The target was a UPF0033 domain-containing protein from Bacteroidota.

Target sequence: MAELVDCRGMICPLPIITLKRRMGELARGEELEVTVDNRQASINVTHFLQEYYGIAVQFTEETGVYRATFRNGEPLAGAVPDASQYSCAPTGGQPTSAASDENKMSARPAPTGTVVLCPSNAFGNGDQTLGEILMKGFLSTLEAWPELPQAVVFLNSGVKLAAEGSGALDTLRNLEQKGVKILVCGTCVAFYKLADAVRVGVVSNMFTISGLLQQTSKVIRI

Starting nanobody, numbered sequentially along the chain: EVQLQASGGGLVQAGGSLRLSCAASRSDIIFDAMGWYRQAPGKQRELVASIFNNGRTTYPDSVKGRFAISRDNAENTVYLQMNSLKPEDTAVYYCNTWSGGLGDFWGQGTQVTVSS

The predicted pose of the binder on its target:
């Protein structure tokens, strides 16, 4: 019987992360069935299997469920399967001893970490309701990143995510407890009349936000 | 350019208390966050406490209720009151300041050792 890898209800990159883990746990040649609940996830799984394993699959769709069956294999010679190419990279903890790999320390004050910039409450351009669903899902994946961002910055309608009533508040609180700085644009808070409603992060200004974006080594703009 | 001077570490028996302090060299900077991190041998550095410029604080569950962070904006100093200390709290404690415009600044660390 095929081993089931059920990725329904998962948002990117979770289907790829889950599939990679199960493929590493199962023997070569063991039959797997992967299920996802949207076409983009099926495309991502197809590309991942071809790119890193050389495995061709075809998904069949029935009532919004996408299924593919294939036999487990090993990564192609020289390939290192990397799920981060199929969405934001998960951060599960900070590497220990990262500085111990370098015998010489630069004296330059280099910016560290990643800033995630959210200029609206929706992920992507298009349907607002879908974009809000995707944004909530995206933020939840940050908790699983190998290295957490130094900061998440909310601008424009994005400030609503840090305010009372937001479905993202628990996720943002968890990130903050792990040391992630959360910045909320003050002008935007005032525009949306949310001054008394901000529940996570610090209300900041454009000089501070632009300085952060300038000094950080990596900005991920959503 | 910002230097952080931490003090107050040492050896203490389980159940005891310590108060850490850390002063920043630049009184003209209002940091968006000040805090304390710790790192035990063989473990990753972890947040112990943060205090933001609006006075809000956050703590991981491992220290909540036992540790209290405060800041003195006039002296640009952050404090960590550590009560009911456990051997598991043994680590090097680092003070940290953060500003969106300037990034992180770190102190040299102070050893806290909790004996059973």
């Amino acid at each position: 019987m095929a081993e089931l890898v059920d990725c329904r209800g998962m948002i990117c990159p979770l289907p790829i992360i889950t599939l990679k883990r199960r493929m590493g746990e199962l023997a070569r040649g063991e039959e797997l069935e992967v299920t996802v609940d949207n076409r983009q996830a099926s495309i991502n799984v197809t590309h991942f299997l071809q790119e890193y394993y050389g495995i061709a699959v075809q998904f069949t769709e029935e009532t919004g469920v996408y299924r593919a069956t294939f036999r487990n294999g090993e990564p192609l010679a020289g390939a290192v399967p990397d799920a981060s190419q199929y969405s934001c990279a998960p951060t599960g903890g900070q590497p220990t001893s990262a500085a111990s790999d370098e015998n010489k320390m630069s004296a330059r004050p280099a910016p560290t970490g990643t800033v995630v910039l959210c200029p609206s409450n929706a992920f992507g351009n298009g349907d607002q309701t879908l974009g809000e669903i995707l944004m909530k899902g995206f933020l939840s994946t940050l908790e699983a990143w190998p290295e957490l961002p130094q900061a998440v910055v909310f601008l424009n309608s994005g400030v609503k995510l840090a305010a009372e009533g937001s479905g993202a508040l628990d996720t943002l609180r968890n990130l903050e407890q792990k040391g992630v700085k959360i910045l909320v644009c003050g002008t935007c808070v005032a525009f949306y009349k949310l001054a008394d409603a901000v529940r996570v992060g610090v209300v900041s200004n454009m000089f501070t936000i632009s300085g952060l974006l300038q000094q950080t080594s990596k900005v991920i703009r959503i | 350019e910002v230097q952080l001077q931490a003090s107050g570490g040492g050896l203490v028996q389980a159940g005891g208390s310590l108060r850490l302090s850390c002063a920043a060299s630049r009184s003209d900077i209002i940091f968006d966050a000040m805090g304390w991190y710790r790192q035990a041998p063989g473990k990753q550095r972890e947040l112990v406490a943060s205090i933001f410029n609006n006075g809000r604080t956050t703590y991981p569950d491992s220290v909540k209720g036992r540790f209290a962070i405060s800041r003195d904006n006039a002296e640009n100093t952050v404090y960590l009151q550590m009560n009911s200390l456990k051997p598991e709290d043994t680590a090097v404690y680092y003070c940290n300041t953060w500003s969106g415009g300037l990034g992180d600044f770190w102190g040299q660390g102070t050893q806290v050792t909790v004996s059973s």

All structures and binding outcomes here were predicted from modeled complexes rather than measured.

## Candidate 1: A33V, R56N

The binder's A33, in CDR1, rested against target K181. Its R56, in CDR2, formed a salt bridge with target E176 and a hydrogen bond to the backbone of G201. In the predictions, A33V with R56N seemed to hurt, so the starting design remained the incumbent. No reliable binding mode emerged. Asparagine may have been too short to span E176 and G201, though neither mutation was tested alone.

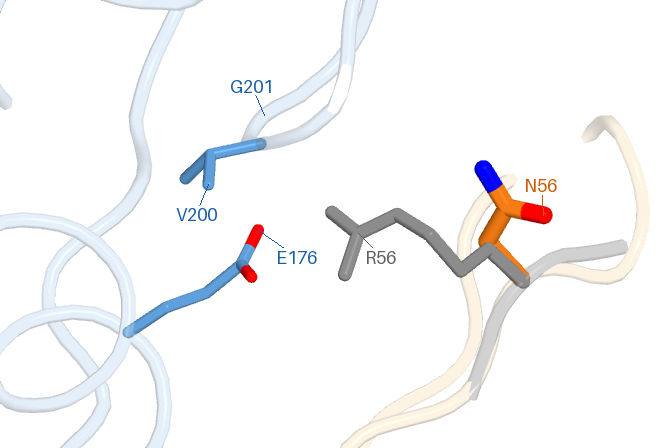
R56N near target E176 and G201, with the old side chain gray, the new one orange and target residues blue. Dashes in these pictures mark polar contacts in a single prediction; the text counts only contacts that most of the models share.

## Candidate 2: A33M, Y59K, G101S

Besides replacing A33 next to target K181, this candidate changed Y59 in CDR2, which grazed target Q177, and G101 in CDR3, which grazed target T208 and G211. Calculations indicated that the trio disfavored complex formation. The binder could not be placed with confidence, so no new contacts were available to explain the loss.

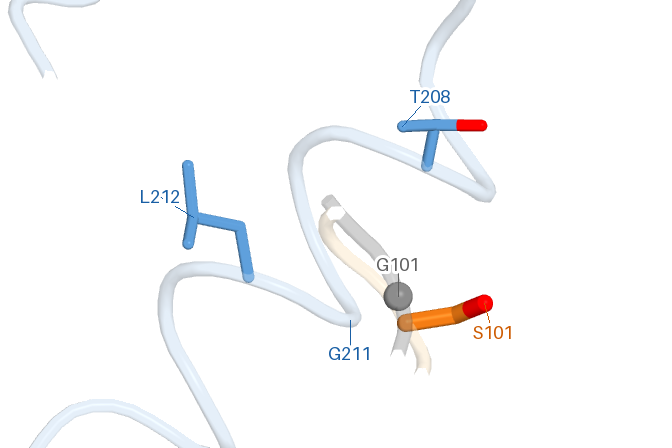
G101S with target T208, G211 and L212.

## Candidate 3: N53F, G100V, G101Q

N53 in CDR2 brushed target V202, and G101 brushed T208 and G211. G100 in CDR3 shared a backbone-to-backbone hydrogen bond with target L212. The predicted effect on binding was unfavorable, and the pose was uncertain. Glycine lets backbones approach closely, so a branched valine at 100 may have obstructed that bond.

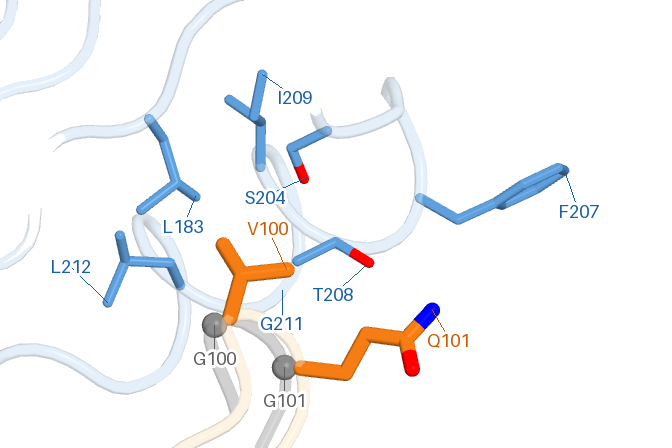
G100V and G101Q with target residues including T208, G211 and L212.

## Candidate 4: D32K, W98L

D32 in CDR1 lay at the edge of target V202 and T208. W98 in CDR3 hydrogen-bonded to target Q150 and pressed against K181, L183 and L212. Set against the incumbent, the variant was predicted to bind less well. It had no dependable pose. Leucine lacks tryptophan's broad ring and hydrogen-bond donor, a plausible cost, although the charge reversal at 32 could also have mattered.

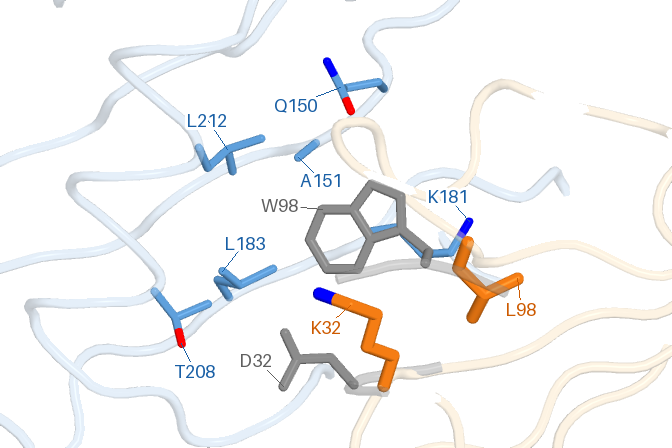
W98L and D32K with target residues including Q150, K181, L183 and T208.

## Candidate 5: G100R, D104L

Both mutations fell in CDR3, where G100 bonded to the backbone of target L212 and D104 skimmed target Q150 and K181. As far as predicted binding went, the pair was detrimental. The complex was again unresolved, consistent with position 100 having little room for a side chain but not proving it.

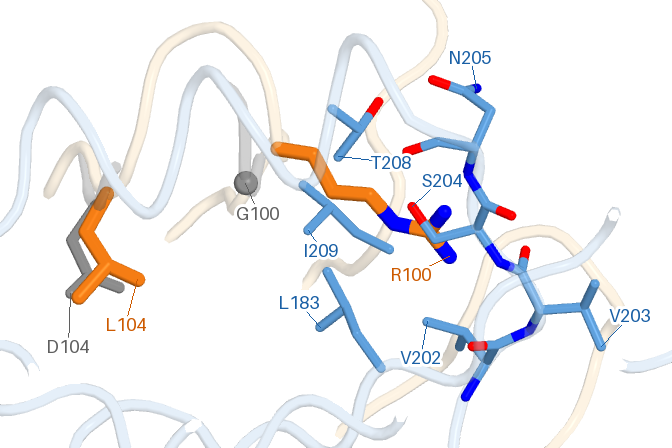
G100R and D104L with target residues including L183, V202 and T208.

## Candidate 6: A33Y, R56K

This candidate returned to A33, beside target K181, and R56, which linked target E176 and G201. The changes seemed to hurt modeled binding and left no trustworthy pose. Lysine kept the charge but lost arginine's flat, hydrogen-bonding tip, and tyrosine may have been too bulky at 33.

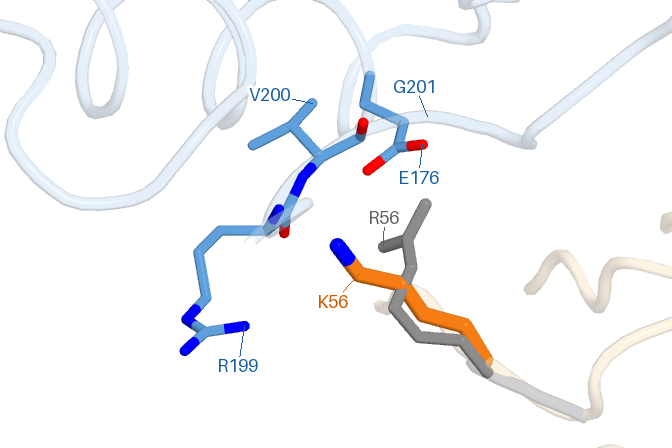
R56K with target E176, R199, V200 and G201.

## Candidate 7: R56Y, G101F

Aromatic rings replaced R56, the partner of target E176 and G201, and G101, which had only glanced off target T208 and G211. Calculations indicated that the pair strongly favored complex formation, and this candidate became the incumbent.

The binder adopted a different pose. Y56 hydrogen-bonded to target E176 and the G201 backbone while lying against both residues and V202. F101 settled against target F207 and G211. The salt bridge was evidently dispensable: tyrosine kept the polar links and added packing. Phenylalanine probably suited the helix surface at G211, where the absence of a side chain leaves room for a ring. The two mutations shared the credit.

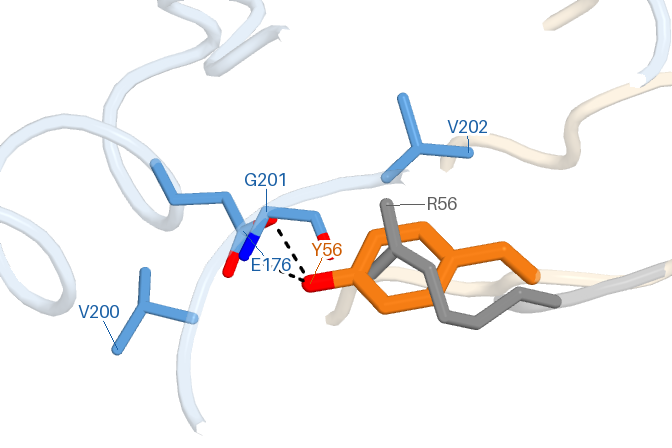
R56Y with target E176, V200, G201 and V202.

## Candidate 8: Y56S, N96F

Y56 bonded to target E176 and G201 and covered V202, whereas N96 in CDR3 had no lasting target contact. The predicted effect on binding was strongly unfavorable. In a shifted pose, S56 only grazed target G201 and V202, and F96 only grazed K181. Framework L47 also lost its contact with target G179, and binder D61 its hydrogen bond to target Q177. Serine kept a hydroxyl, but apparently could not replace the reach and surface of tyrosine's ring.

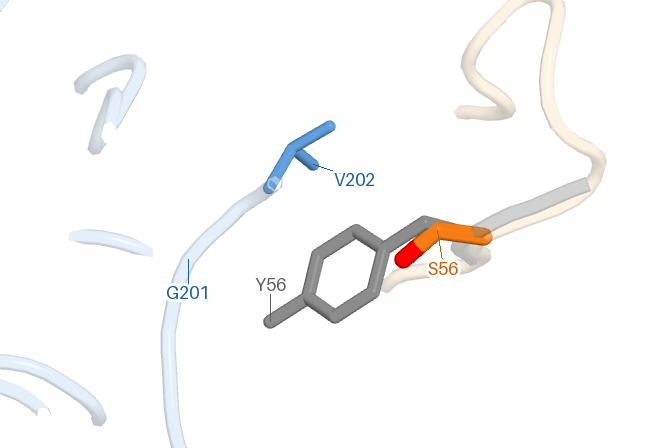
Y56S with target G201 and V202.

## Candidate 9: N53I, Y56N, L102G

N53 now had no persistent partner, Y56 engaged target E176, G201 and V202, and L102 in CDR3 brushed target Q215. Compared with the incumbent, the variant's predicted binding was far inferior. No credible pose was found. Shortening residue 56 was the likeliest cause, since it held the most substantial contacts.

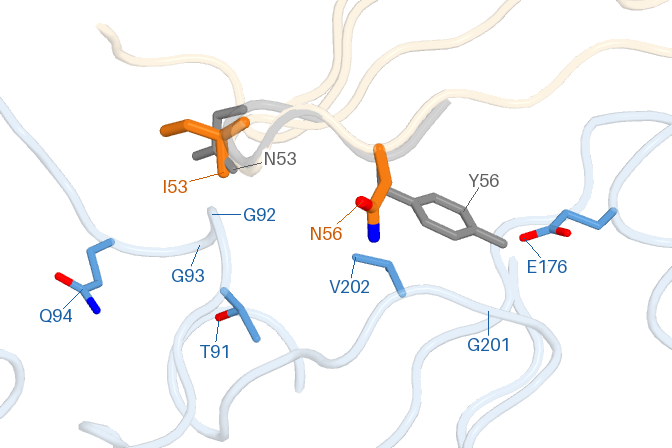
Y56N and N53I with target residues including E176, G201 and V202.

## Candidate 10: D28E, D32S

In CDR1, D28 made no regular target contact, while D32 hydrogen-bonded to target T208. For predicted binding, the pair was highly detrimental. The binder's placement became uncertain. Serine may have failed to preserve the bond to T208, but that alone hardly explained so large a loss.

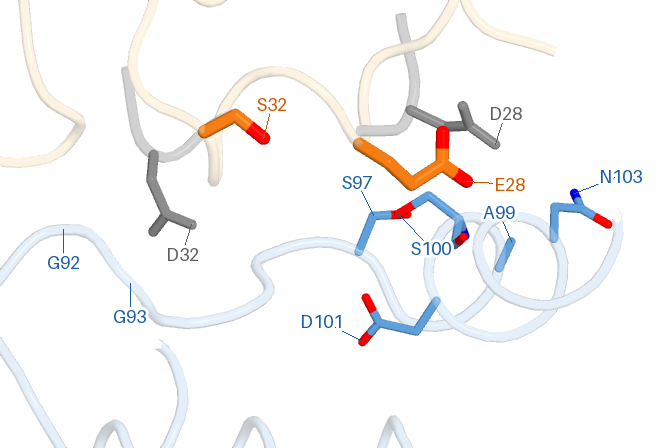
D28E and D32S with target residues including S97, D101 and N103.

## Candidate 11: I29V, L102V

I29 in CDR1 had no stable contact with the target, and L102 only skimmed target Q215. These conservative changes seemed to hurt modeled binding badly. V29 still lacked a partner, V102 lay against target M105, and the pose shifted, breaking the bond from binder D32 to target T208. The mutations may have altered the loops' shapes; the contacts gave no clear explanation.

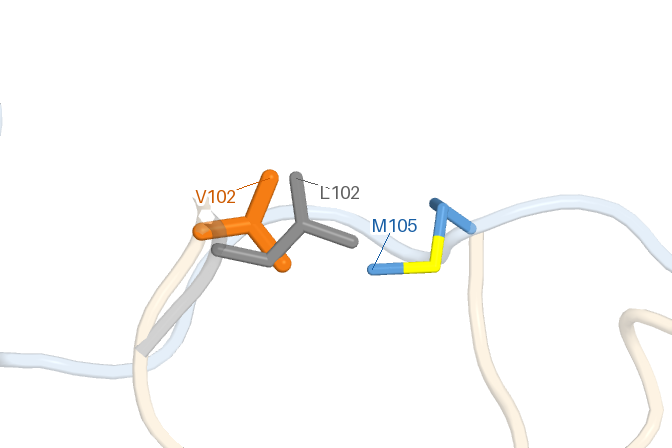
L102V with target M105.

## Candidate 12: A33V, F52W, T58I

A33 now only grazed target K181. In CDR2, F52 lay across target K181, L183 and V202, and T58 rested on target E176. Calculations indicated that the three mutations favored complex formation, and all were carried into the new incumbent.

V33 packed against target K181, W52 covered the same strand residues as phenylalanine had, and I58 reached Q177 as well as E176. Larger nonpolar groups probably fitted more snugly here, since even lysine and glutamate offer hydrocarbon stems to pack against. The gain, which no single mutation could claim, came despite a shift in pose that cost the hydrogen bonds from D32 to target T208 and from Y56 to target G201.

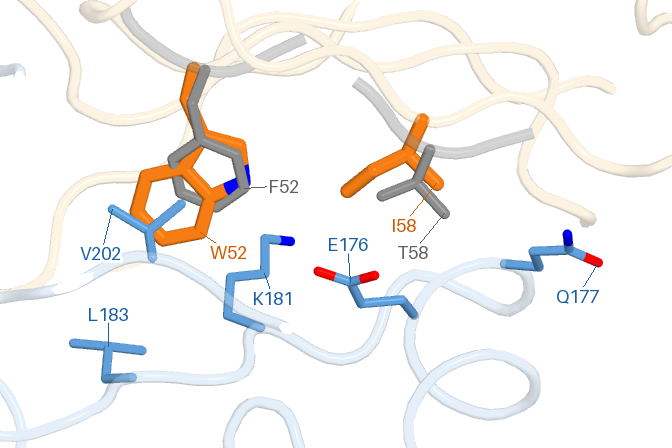
F52W and T58I with target E176, Q177, K181, L183 and V202.

## Candidate 13: Y59D, F105Y

Y59 brushed target Q177, and the binder's F105, in CDR3, leaned on the target's M105. The predicted effect on binding was roughly nil, so the incumbent stayed. D59 still brushed target Q177, Y105 merely grazed target R108, and a shift in pose drew I58 off Q177. These contacts appeared to tolerate some change, unless opposing effects had canceled.

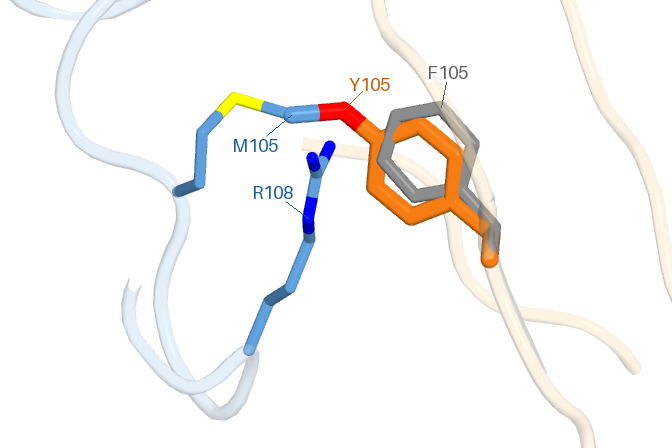
F105Y with target M105 and R108.

## Candidate 14: S99N, F105P

In CDR3, S99 lightly touched target Q215 and F105 rested on target M105. Set against the incumbent, the variant was predicted to bind far less well. The pose changed, and neither new residue held a target contact. Proline removes the ring and constrains the backbone, so it may have distorted CDR3, though S99N could have contributed.

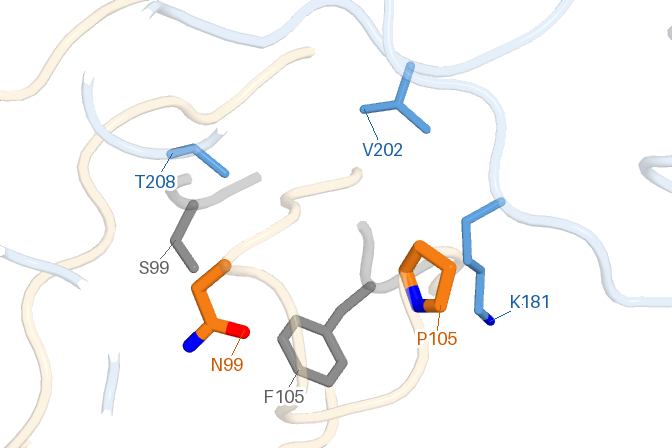
F105P and S99N with target K181, V202 and T208.

## Candidate 15: W52F, I58L

W52 covered target K181, L183 and V202, while I58 sat against target E176 and Q177. As far as predicted binding went, the pair was severely detrimental, yielding no reliable pose. Phenylalanine had served at 52 earlier, so leucine's different branching was a suspect, as was a need for the larger ring alongside V33.

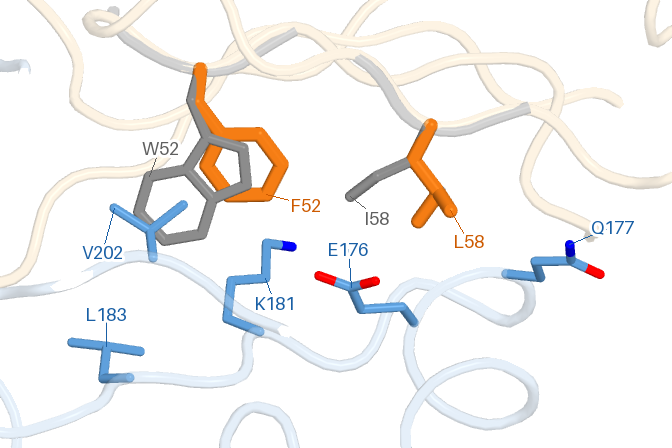
W52F and I58L with target E176, Q177, K181, L183 and V202.

## Candidate 16: N53Q, I58Q, G103L

N53 had no settled partner, I58 lay on target E176 and Q177, and G103 in CDR3 skimmed target Q215. The changes seemed to hurt modeled binding greatly, and the pose was left in doubt. Flexible glutamine may have packed poorly at 58, or CDR3 may have needed its glycine.

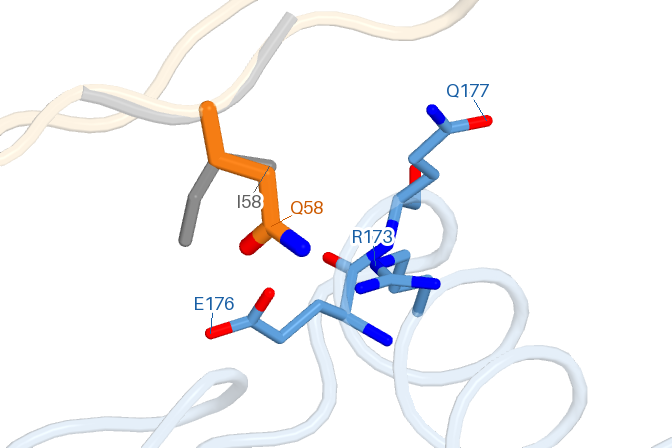
I58Q with target R173, E176 and Q177.

## Candidate 17: Y56H, W98Y

Y56 hydrogen-bonded to target E176 and covered G201 and V202. W98 hydrogen-bonded to target Q150 and lay against K181 and L212. Calculations indicated that the pair strongly disfavored complex formation. No convincing pose remained. Both replacements were aromatic but smaller, suggesting that ring size and the placement of the polar atom mattered at one or both sites.

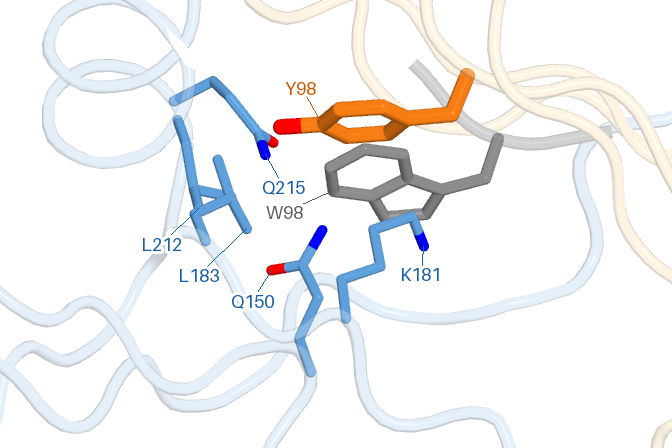
W98Y with target Q150, K181, L183, L212 and Q215.

## Candidate 18: S27L, Y56H, I58H

S27 in CDR1 had no consistent target contact. Y56 and I58 both met target E176, with Y56 extending to G201 and V202, and I58 to Q177. The predicted effect on binding was strongly unfavorable, and the binder could not be positioned reliably. Two histidines probably failed to reproduce the fit around E176, although S27L was not ruled out.

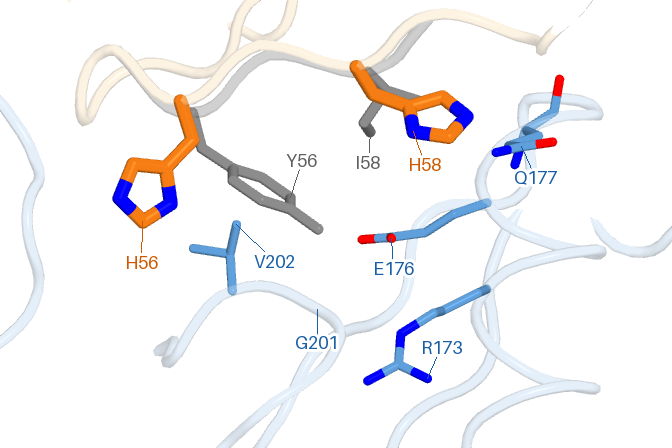
Y56H and I58H with target R173, E176, Q177, G201 and V202.

## What the target wanted

The best design was candidate 12, carrying A33V, F52W, R56Y, T58I and G101F. It was predicted to bind far better than the start, with a confidently modeled interface.

Its sequence: EVQLQASGGGLVQAGGSLRLSCAASRSDIIFDVMGWYRQAPGKQRELVASIWNNGYTIYPDSVKGRFAISRDNAENTVYLQMNSLKPEDTAVYYCNTWSGFLGDFWGQGTQVTVSS

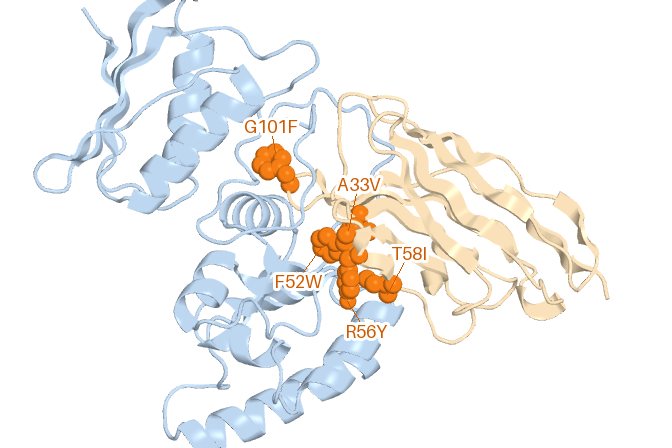
The whole final complex, with the target pale blue, the binder pale orange and side chains that differ from the start as orange spheres.

The predictions favored nonpolar packing supported by well-placed hydrogen bonds. On the target's strands, a small branched V33 met K181, and a broad W52 covered K181, L183 and V202. Around the target helix bearing E176 and Q177, the preferred residues were a long, hydrogen-bonding aromatic, Y56, and a branched hydrophobe, I58, with framework L47 against Q177 and G179.

In CDR3, the predictions favored W98 for bonding to target Q150 and packing on K181 and L212, and glycine at 100, whose backbone bonded to target L212 and Q215. Aromatic rings suited 101, against target G211, and 105, against target M105.

They argued against shorter residues at 56, smaller ones at 98, side chains at 100, proline at 105, and leucine, glutamine or histidine at 58. Even conservative substitutions could be costly. Because every candidate combined mutations, these preferences remained inferences about individual positions.